# Side-chain substitutions in a minibinder against a bacterial DUF1801 protein

A loop lysine stands out at this site on a bacterial DUF1801 domain-containing protein, offering a binder a positive charge, a long aliphatic stem and an accessible backbone.

Target sequence: MAENKTKPTSVSVADFVNGAEPPQRRAEAQQLIEMMERISGEPATMWGPSIIGFGRYAYTYESGHSGEAPRIAFSPRKSALTLYLGSEYPARDELLAKLGKHKKGKGCLYITKLADVDAAVLEEMIAASWRERLERYPL

Starting minibinder, 64 residues: QSVFDKIEKAVSEAVDSGEGNYDPWHLSIPFGFFYDELERLKTDEEIDKRLKEILEIYKFLISW

Predicted complex (target, then binder):
């Protein structure tokens, strides 16, 4: 089936992380899972083949476009960690200025090595993103 | 050009086209499902074509 869904899957997060390359990515993924589980209070689940997500919400647009998304997520890609964090909270630019080495996108944040960023700043960004998604899409 | 850049370009174009007030996040995550597939394609033209197909799949599958 060629269909892709925006829903969590039953694939083991642990199995996925154990297959991540290089070994640095495995360690970094474990660190991010611990951080995101603590902040969200949600268990890690697989979204599609390679995204580890926390929490879930549904959205619908007037066009009829609808779906589900994790509230925070990341993917331990080979060339960079991709963090799926919201961009619509007041402190974002201030936190990015303190974060360390990164590349920002419209819907995500790219980090080559977790050691290149300030962990406390990253944790604040994850928490701010979690709060923004909870406010915008309540339980 | 990296798959990350291609995905970011596709998300930006979809958001900037004014097709509703789509949150970029609702596009970035689904495109991310195809990251490994996209990385295996040989040319930018194949990647761009596939990104357009992926966008249509999500419009079809999640729209009424």
């Amino acid at each position: 089936m060629a269909e892709n869904k925006t829903k969590p899957t039953s694939v083991s997060v642990a199995d996925f992380v154990n297959g991540a390359e290089p070994p640095q990515r495995r360690a970094e993924a474990q660190q991010l899972i611990e951080m995101m589980e603590r902040i969200s209070g949600e268990p890690a689940t697989m979204w599609g083949p390679s995204i580890i997500g926390f929490g879930r919400y549904a959205y619908t647009y007037e066009s009829g476009h609808s779906g589900e998304a994790p509230r925070i997520a990341f993917s331990p890609r080979k060339s960079a960690l991709t963090l799926y964090l919201g961009s619509e909270y007041p402190a974002r630019d201030e936190l990015l200025a303190k974060l360390g080495k990164h590349k920002k996108g419209k819907g995500c944040l790219y980090i080559t090595k977790l050691a290149d960023v300030d962990a406390a700043v990253l944790e604040e960004m994850i928490a701010a993103s979690w709060r923004e998604r909870l406010e915008r899409y309540p339980l | 050009q990296s798959v990350f850049d291609k995905i970011e370009k596709a998300v930006s174009e979809a958001v900037d086209s004014g097709e509703g007030n789509y949150d970029p996040w609702h596009l970035s995550i689904p495109f991310g499902f195809f990251y490994d597939e996209l990385e295996r394609l040989k040319t930018d033209e194949e990647i761009d074509k596939r990104l357009k197909e992926i966008l249509e799949i999500y419009k079809f599958l999640i729209s009424w």

That lysine is the target's K106. Binder helix 1 runs alongside it, while helix 2 covers a neighboring surface rich in aromatic residues. All structures here are modelled, and every binding outcome is computed from them rather than measured.

## N to S at position 21

This variant is predicted to bind worse than the start and is dropped. The binder's loop residue N21 only grazes target Y61, and the serine variant cannot be placed reliably, so contacts do not explain the loss.

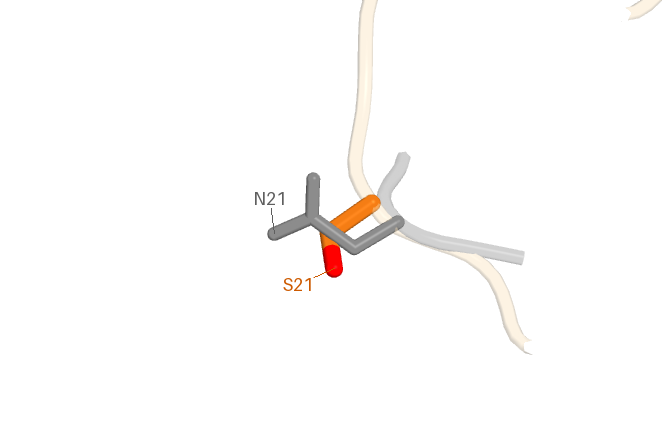
N to S at position 21, with the old side chain gray and the new orange; target residues, blue in other close-ups, are too distant to appear. Each close-up shows one of several predicted models, with close polar atoms joined by dashes; a bond that most other predictions lack is treated as absent in the text.

## S to T at position 12

Threonine makes the modelled interaction much weaker, so serine stays. S12 rests against target K106, and the variant has no dependable pose. Threonine's extra methyl may crowd the lysine or suit the helix poorly.

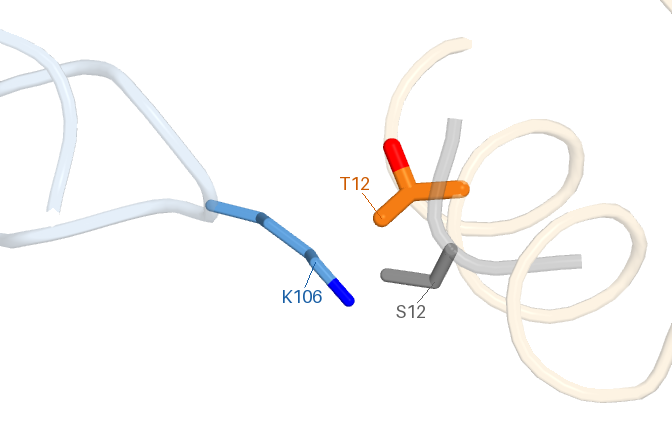
S to T at position 12, beside target K106.

## I to L at position 29 and Y to V at position 35

The pair underperforms the start by a wide margin in silico and is discarded. In helix 2, I29 meets target P70 and Y84, while Y35 lies against target R77. Reshaping one side chain and shortening the other could spoil that fit, but the new geometry is uncertain.

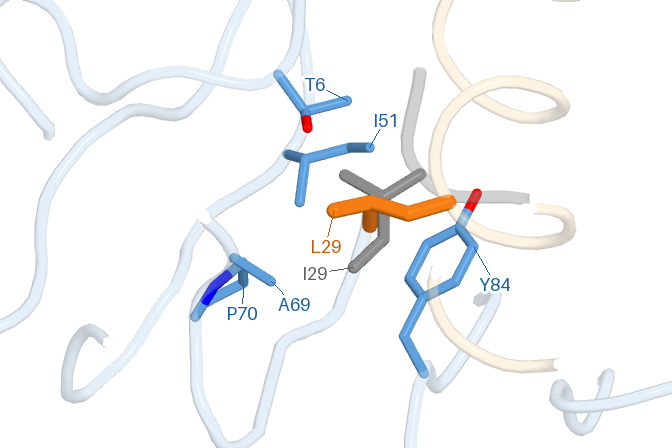
I to L at position 29, with target I51, P70 and Y84.

## F to H at position 33 and I to Y at position 62

Together these are predicted to weaken binding, leaving the start as the running best. F33 covers a patch including target W47, P49 and I51, which may suit polar histidine less well. I62 touches target H65 and hydrogen-bonds through its backbone to S66. No reliable pose emerges, and either substitution could be responsible.

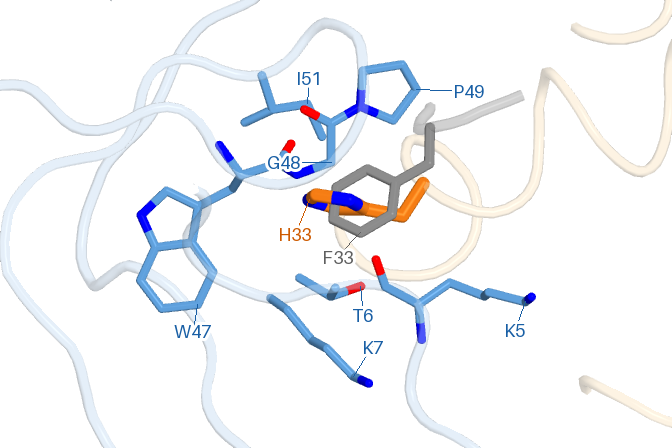
F to H at position 33, with target W47, G48, P49 and I51.

## W to D at position 25

Aspartate outperforms the start in silico, giving a new running best. W25 lies against target I72, Y84, L85 and G86, whereas D25 forms a salt bridge with target R133. Pairing with that arginine plausibly helps offset the lost packing. Elsewhere, binder F60 gains contact with target H65, and binder F33 loses target K5.

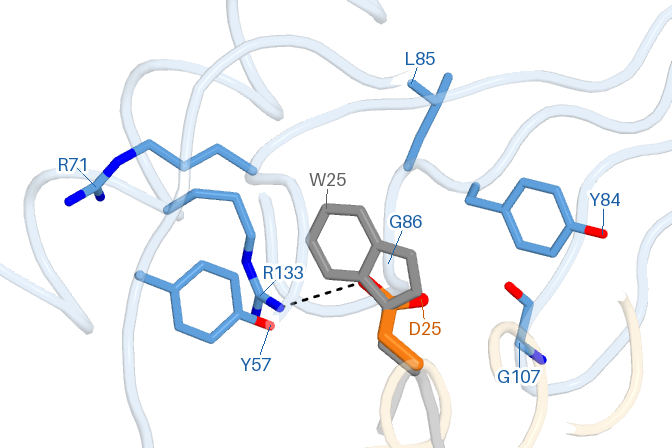
W to D at position 25, with target Y84, L85, G86 and R133.

## V to E at position 15 and G to I at position 20

This variant is predicted to bind far worse than the running best and is dropped. V15 leans on target K106, while G20 has no persistent target contact. With no trustworthy new pose, lost nonpolar packing and a stiffened loop are only possible explanations.

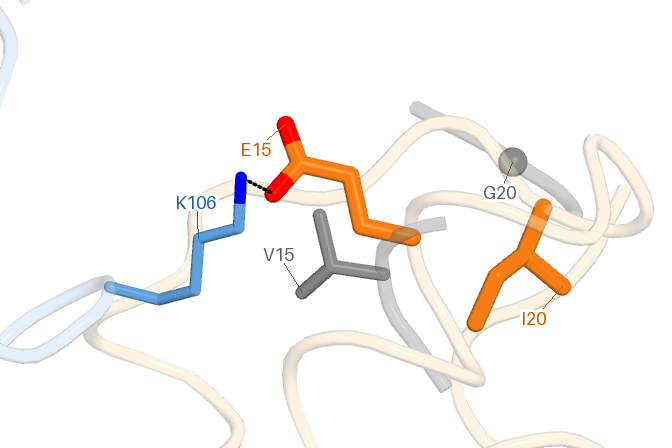
V to E at position 15 and G to I at position 20, with target K106.

## F to R at position 4 and P to Y at position 30

The modelled interaction gets much stronger, and both substitutions carry forward. F4 contacts target R77, S79, A80 and Y110. R4 keeps only Y110 and sits near the like-charged target K103. P30 has no stable contact in the running best, and Y30 just brushes target A2 and T6.

Those contacts hardly explain the gain. Removing proline may regularize helix 2, though neither substitution is tested alone. Nearby, binder D25 gains hydrogen bonds to target S87, while binder Y22 and D23 release target Y61, and D23 loses its salt bridge to R133.

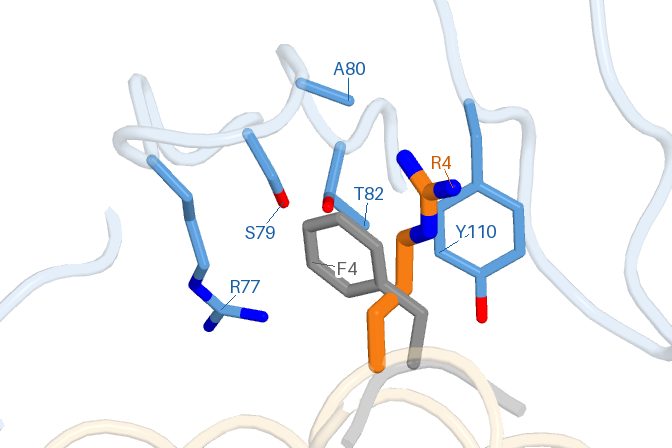
F to R at position 4, with target R77, S79, A80 and Y110.

## H to Q at position 26

Predicted binding is essentially unchanged, and histidine stays. H26 hydrogen-bonds to target Y57 and rests against Y57 and Y59. Q26 instead bonds to target Y137, so one polar interaction with a tyrosine may compensate for another.

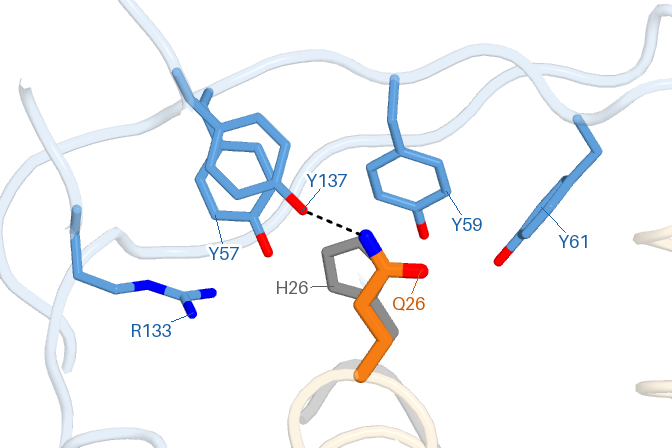
H to Q at position 26, among target Y57, Y59, Y61 and Y137.

## H to Y at position 26 and W to Q at position 64

This pair is predicted to weaken binding greatly and is not kept. It replaces both the histidine meeting target Y57 and Y59 and the terminal tryptophan touching target H65. The variant's placement is too uncertain to show which matters.

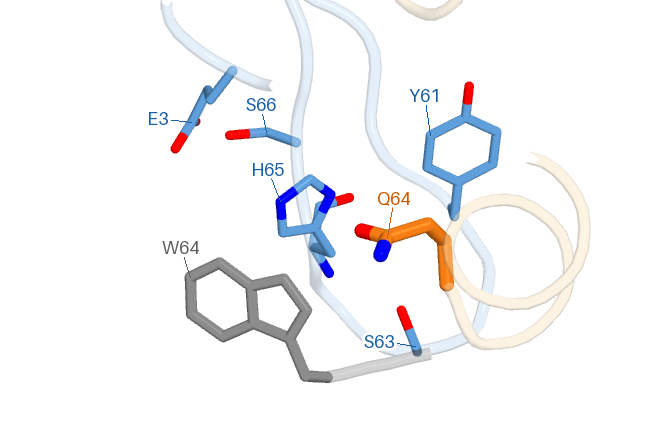
W to Q at position 64, laid onto the earlier design's pose, with target Y61, S63, H65 and S66.

## H to E at position 26 and Y to F at position 30

The variant heavily underperforms in silico and is set aside, with no well-defined pose. Y30 only skims target A2 and T6, so the cost of putting a charge at position 26, among the target's tyrosines, seems the likelier cause.

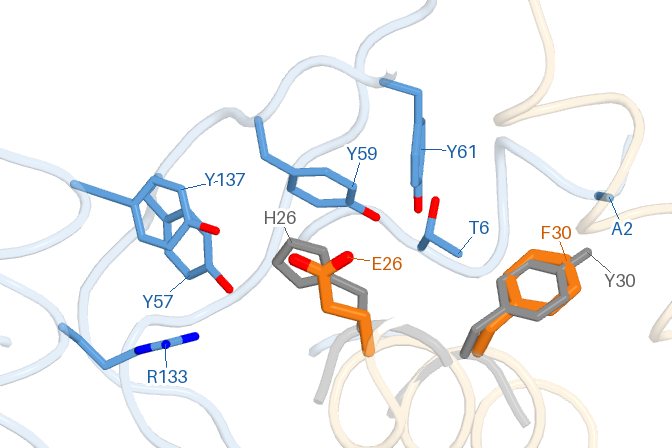
H to E at position 26 and Y to F at position 30, laid onto the earlier pose, with target A2, T6, Y57 and Y59.

## H to Y at position 26 and I to W at position 29

The modelled interaction gets weaker, so neither is retained. Y26 trades histidine's hydrogen bond to target Y57 for one to Y61. W29 keeps isoleucine's contacts with target I51 and P70 and adds T6, W47 and A69, but loses Y84. The larger rings may reach further while fitting less well.

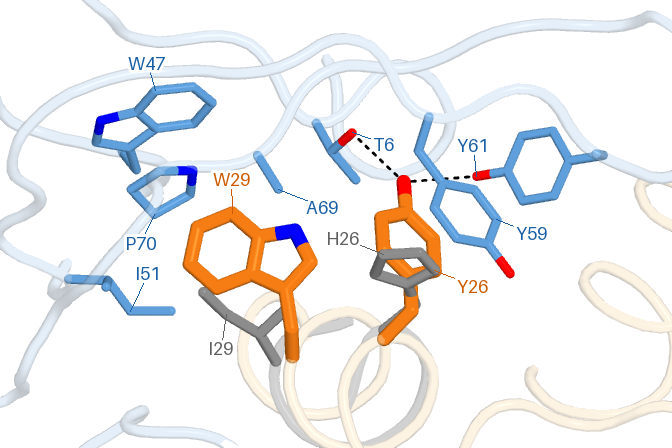
H to Y at position 26 and I to W at position 29, with target W47, I51, Y59, Y61 and P70.

## E to K at position 8

Lysine is predicted to bind far worse, and E8 remains. The glutamate nestles against target G105 and Y110, hydrogen-bonding to Y110 and the K106 backbone. The variant cannot be positioned confidently, perhaps because lysine's side chain cannot accept those bonds and brings positive charge to a lysine-rich loop.

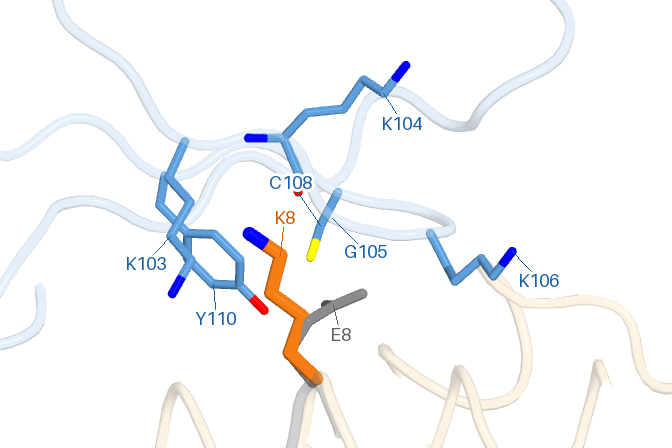
E to K at position 8, laid onto the earlier pose, with target K103, G105, K106 and Y110.

## D to L at position 25 and E to L at position 37

This variant roughly ties the running best in silico and is not adopted. L25 replaces aspartate's polar bonds to target S87 and R133 with packing against Y84, L85, G86 and R133. L37 loses glutamate's salt bridge to target K5. Binder D23 now pairs with target R133, which may help compensate.

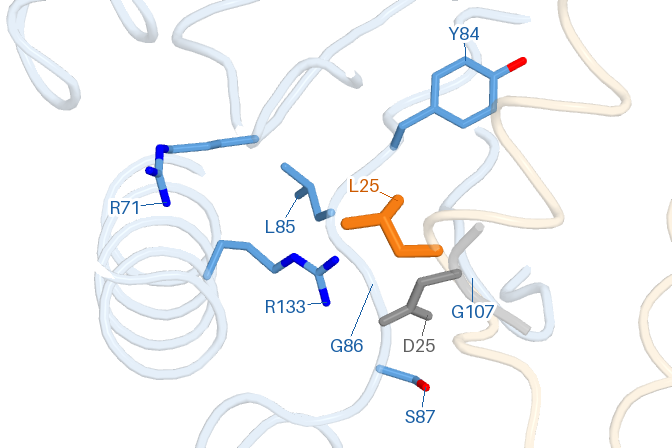
D to L at position 25, with target Y84, G86, S87 and R133.

## F to R at position 60 and W to Q at position 64

These substitutions are predicted to strengthen binding, and both join the running best. Position 60 has no lasting target contact before or after, and Q64 gives up tryptophan's contact with target H65. Direct contacts do not account for the improvement.

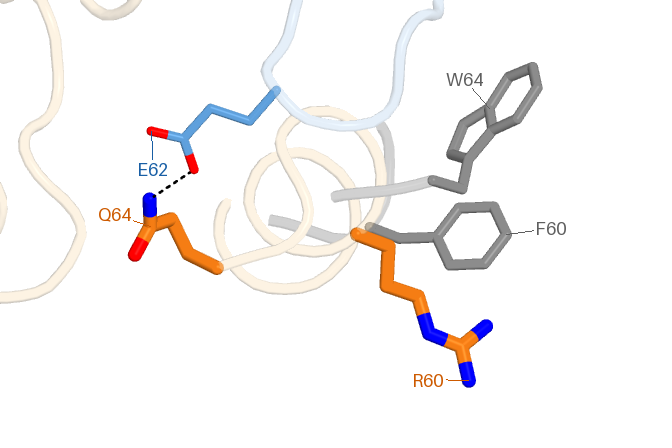
F to R at position 60 and W to Q at position 64, with the old binder laid onto the new pose near target E62.

## E to Q at position 8 and Q to N at position 64

The modelled interaction gets much weaker, and the pair is dropped. Q8 preserves the contacts with target G105 and Y110 but loses the hydrogen bond to the K106 backbone. Position 64 goes from no regular contact to grazing target S63. The lost carboxylate is the likelier cause, although it is not isolated here.

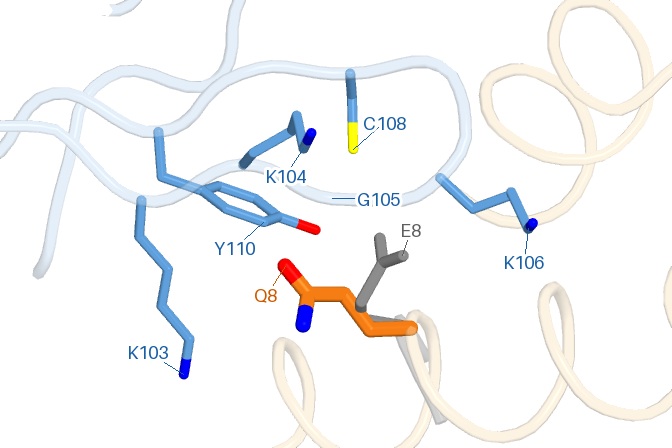
E to Q at position 8, with target G105, K106 and Y110.

## E to Y at position 8

Tyrosine underperforms sharply in silico, so glutamate stays. Y8 lies against target G105 and K106 without glutamate's hydrogen bonds. Binder S12 and D16 also lose K106, suggesting that the ring disturbs how helix 1 meets this loop.

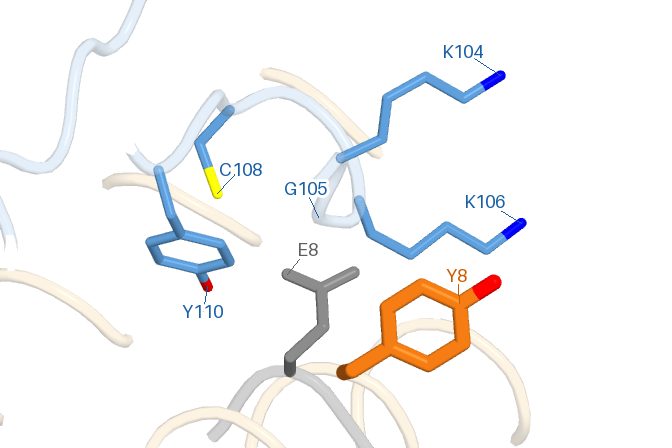
E to Y at position 8, with target G105, K106 and Y110.

## What this target wants from a binder

The best design overall carries R4, D25, Y30, R60 and Q64. It has a confidently modelled interface and is predicted to bind far better than the start.

Final sequence: QSVRDKIEKAVSEAVDSGEGNYDPDHLSIYFGFFYDELERLKTDEEIDKRLKEILEIYKRLISQ

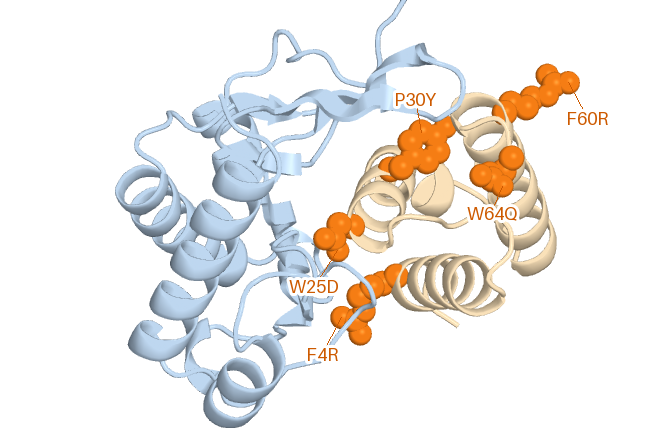
The final complex, with the target pale blue, the binder pale orange and side chains that differ from the start as orange spheres.

The predictions most clearly favor glutamate at binder position 8, bonded to target Y110 and the K106 backbone. Variants with lysine, glutamine or tyrosine there all fall far behind. Around K106, the favored binder keeps a small S12, a nonpolar V15 and an acidic D16.

On helix 2, the predictions prefer aspartate to tryptophan at position 25, near target S87 and R133, although leucine ties when paired with L37. Histidine or glutamine suits position 26 among the target's tyrosines. Binder I29 and F33 cover the hydrophobic surface around target I51, and Y35 meets target R77. Replacing those residues, or putting tyrosine or glutamate at position 26, is disfavored, though only paired substitutions test this.

The predictions also favor R4 with Y30, and R60 with Q64. Treat these as pairs, since neither gain can be assigned to a single side chain.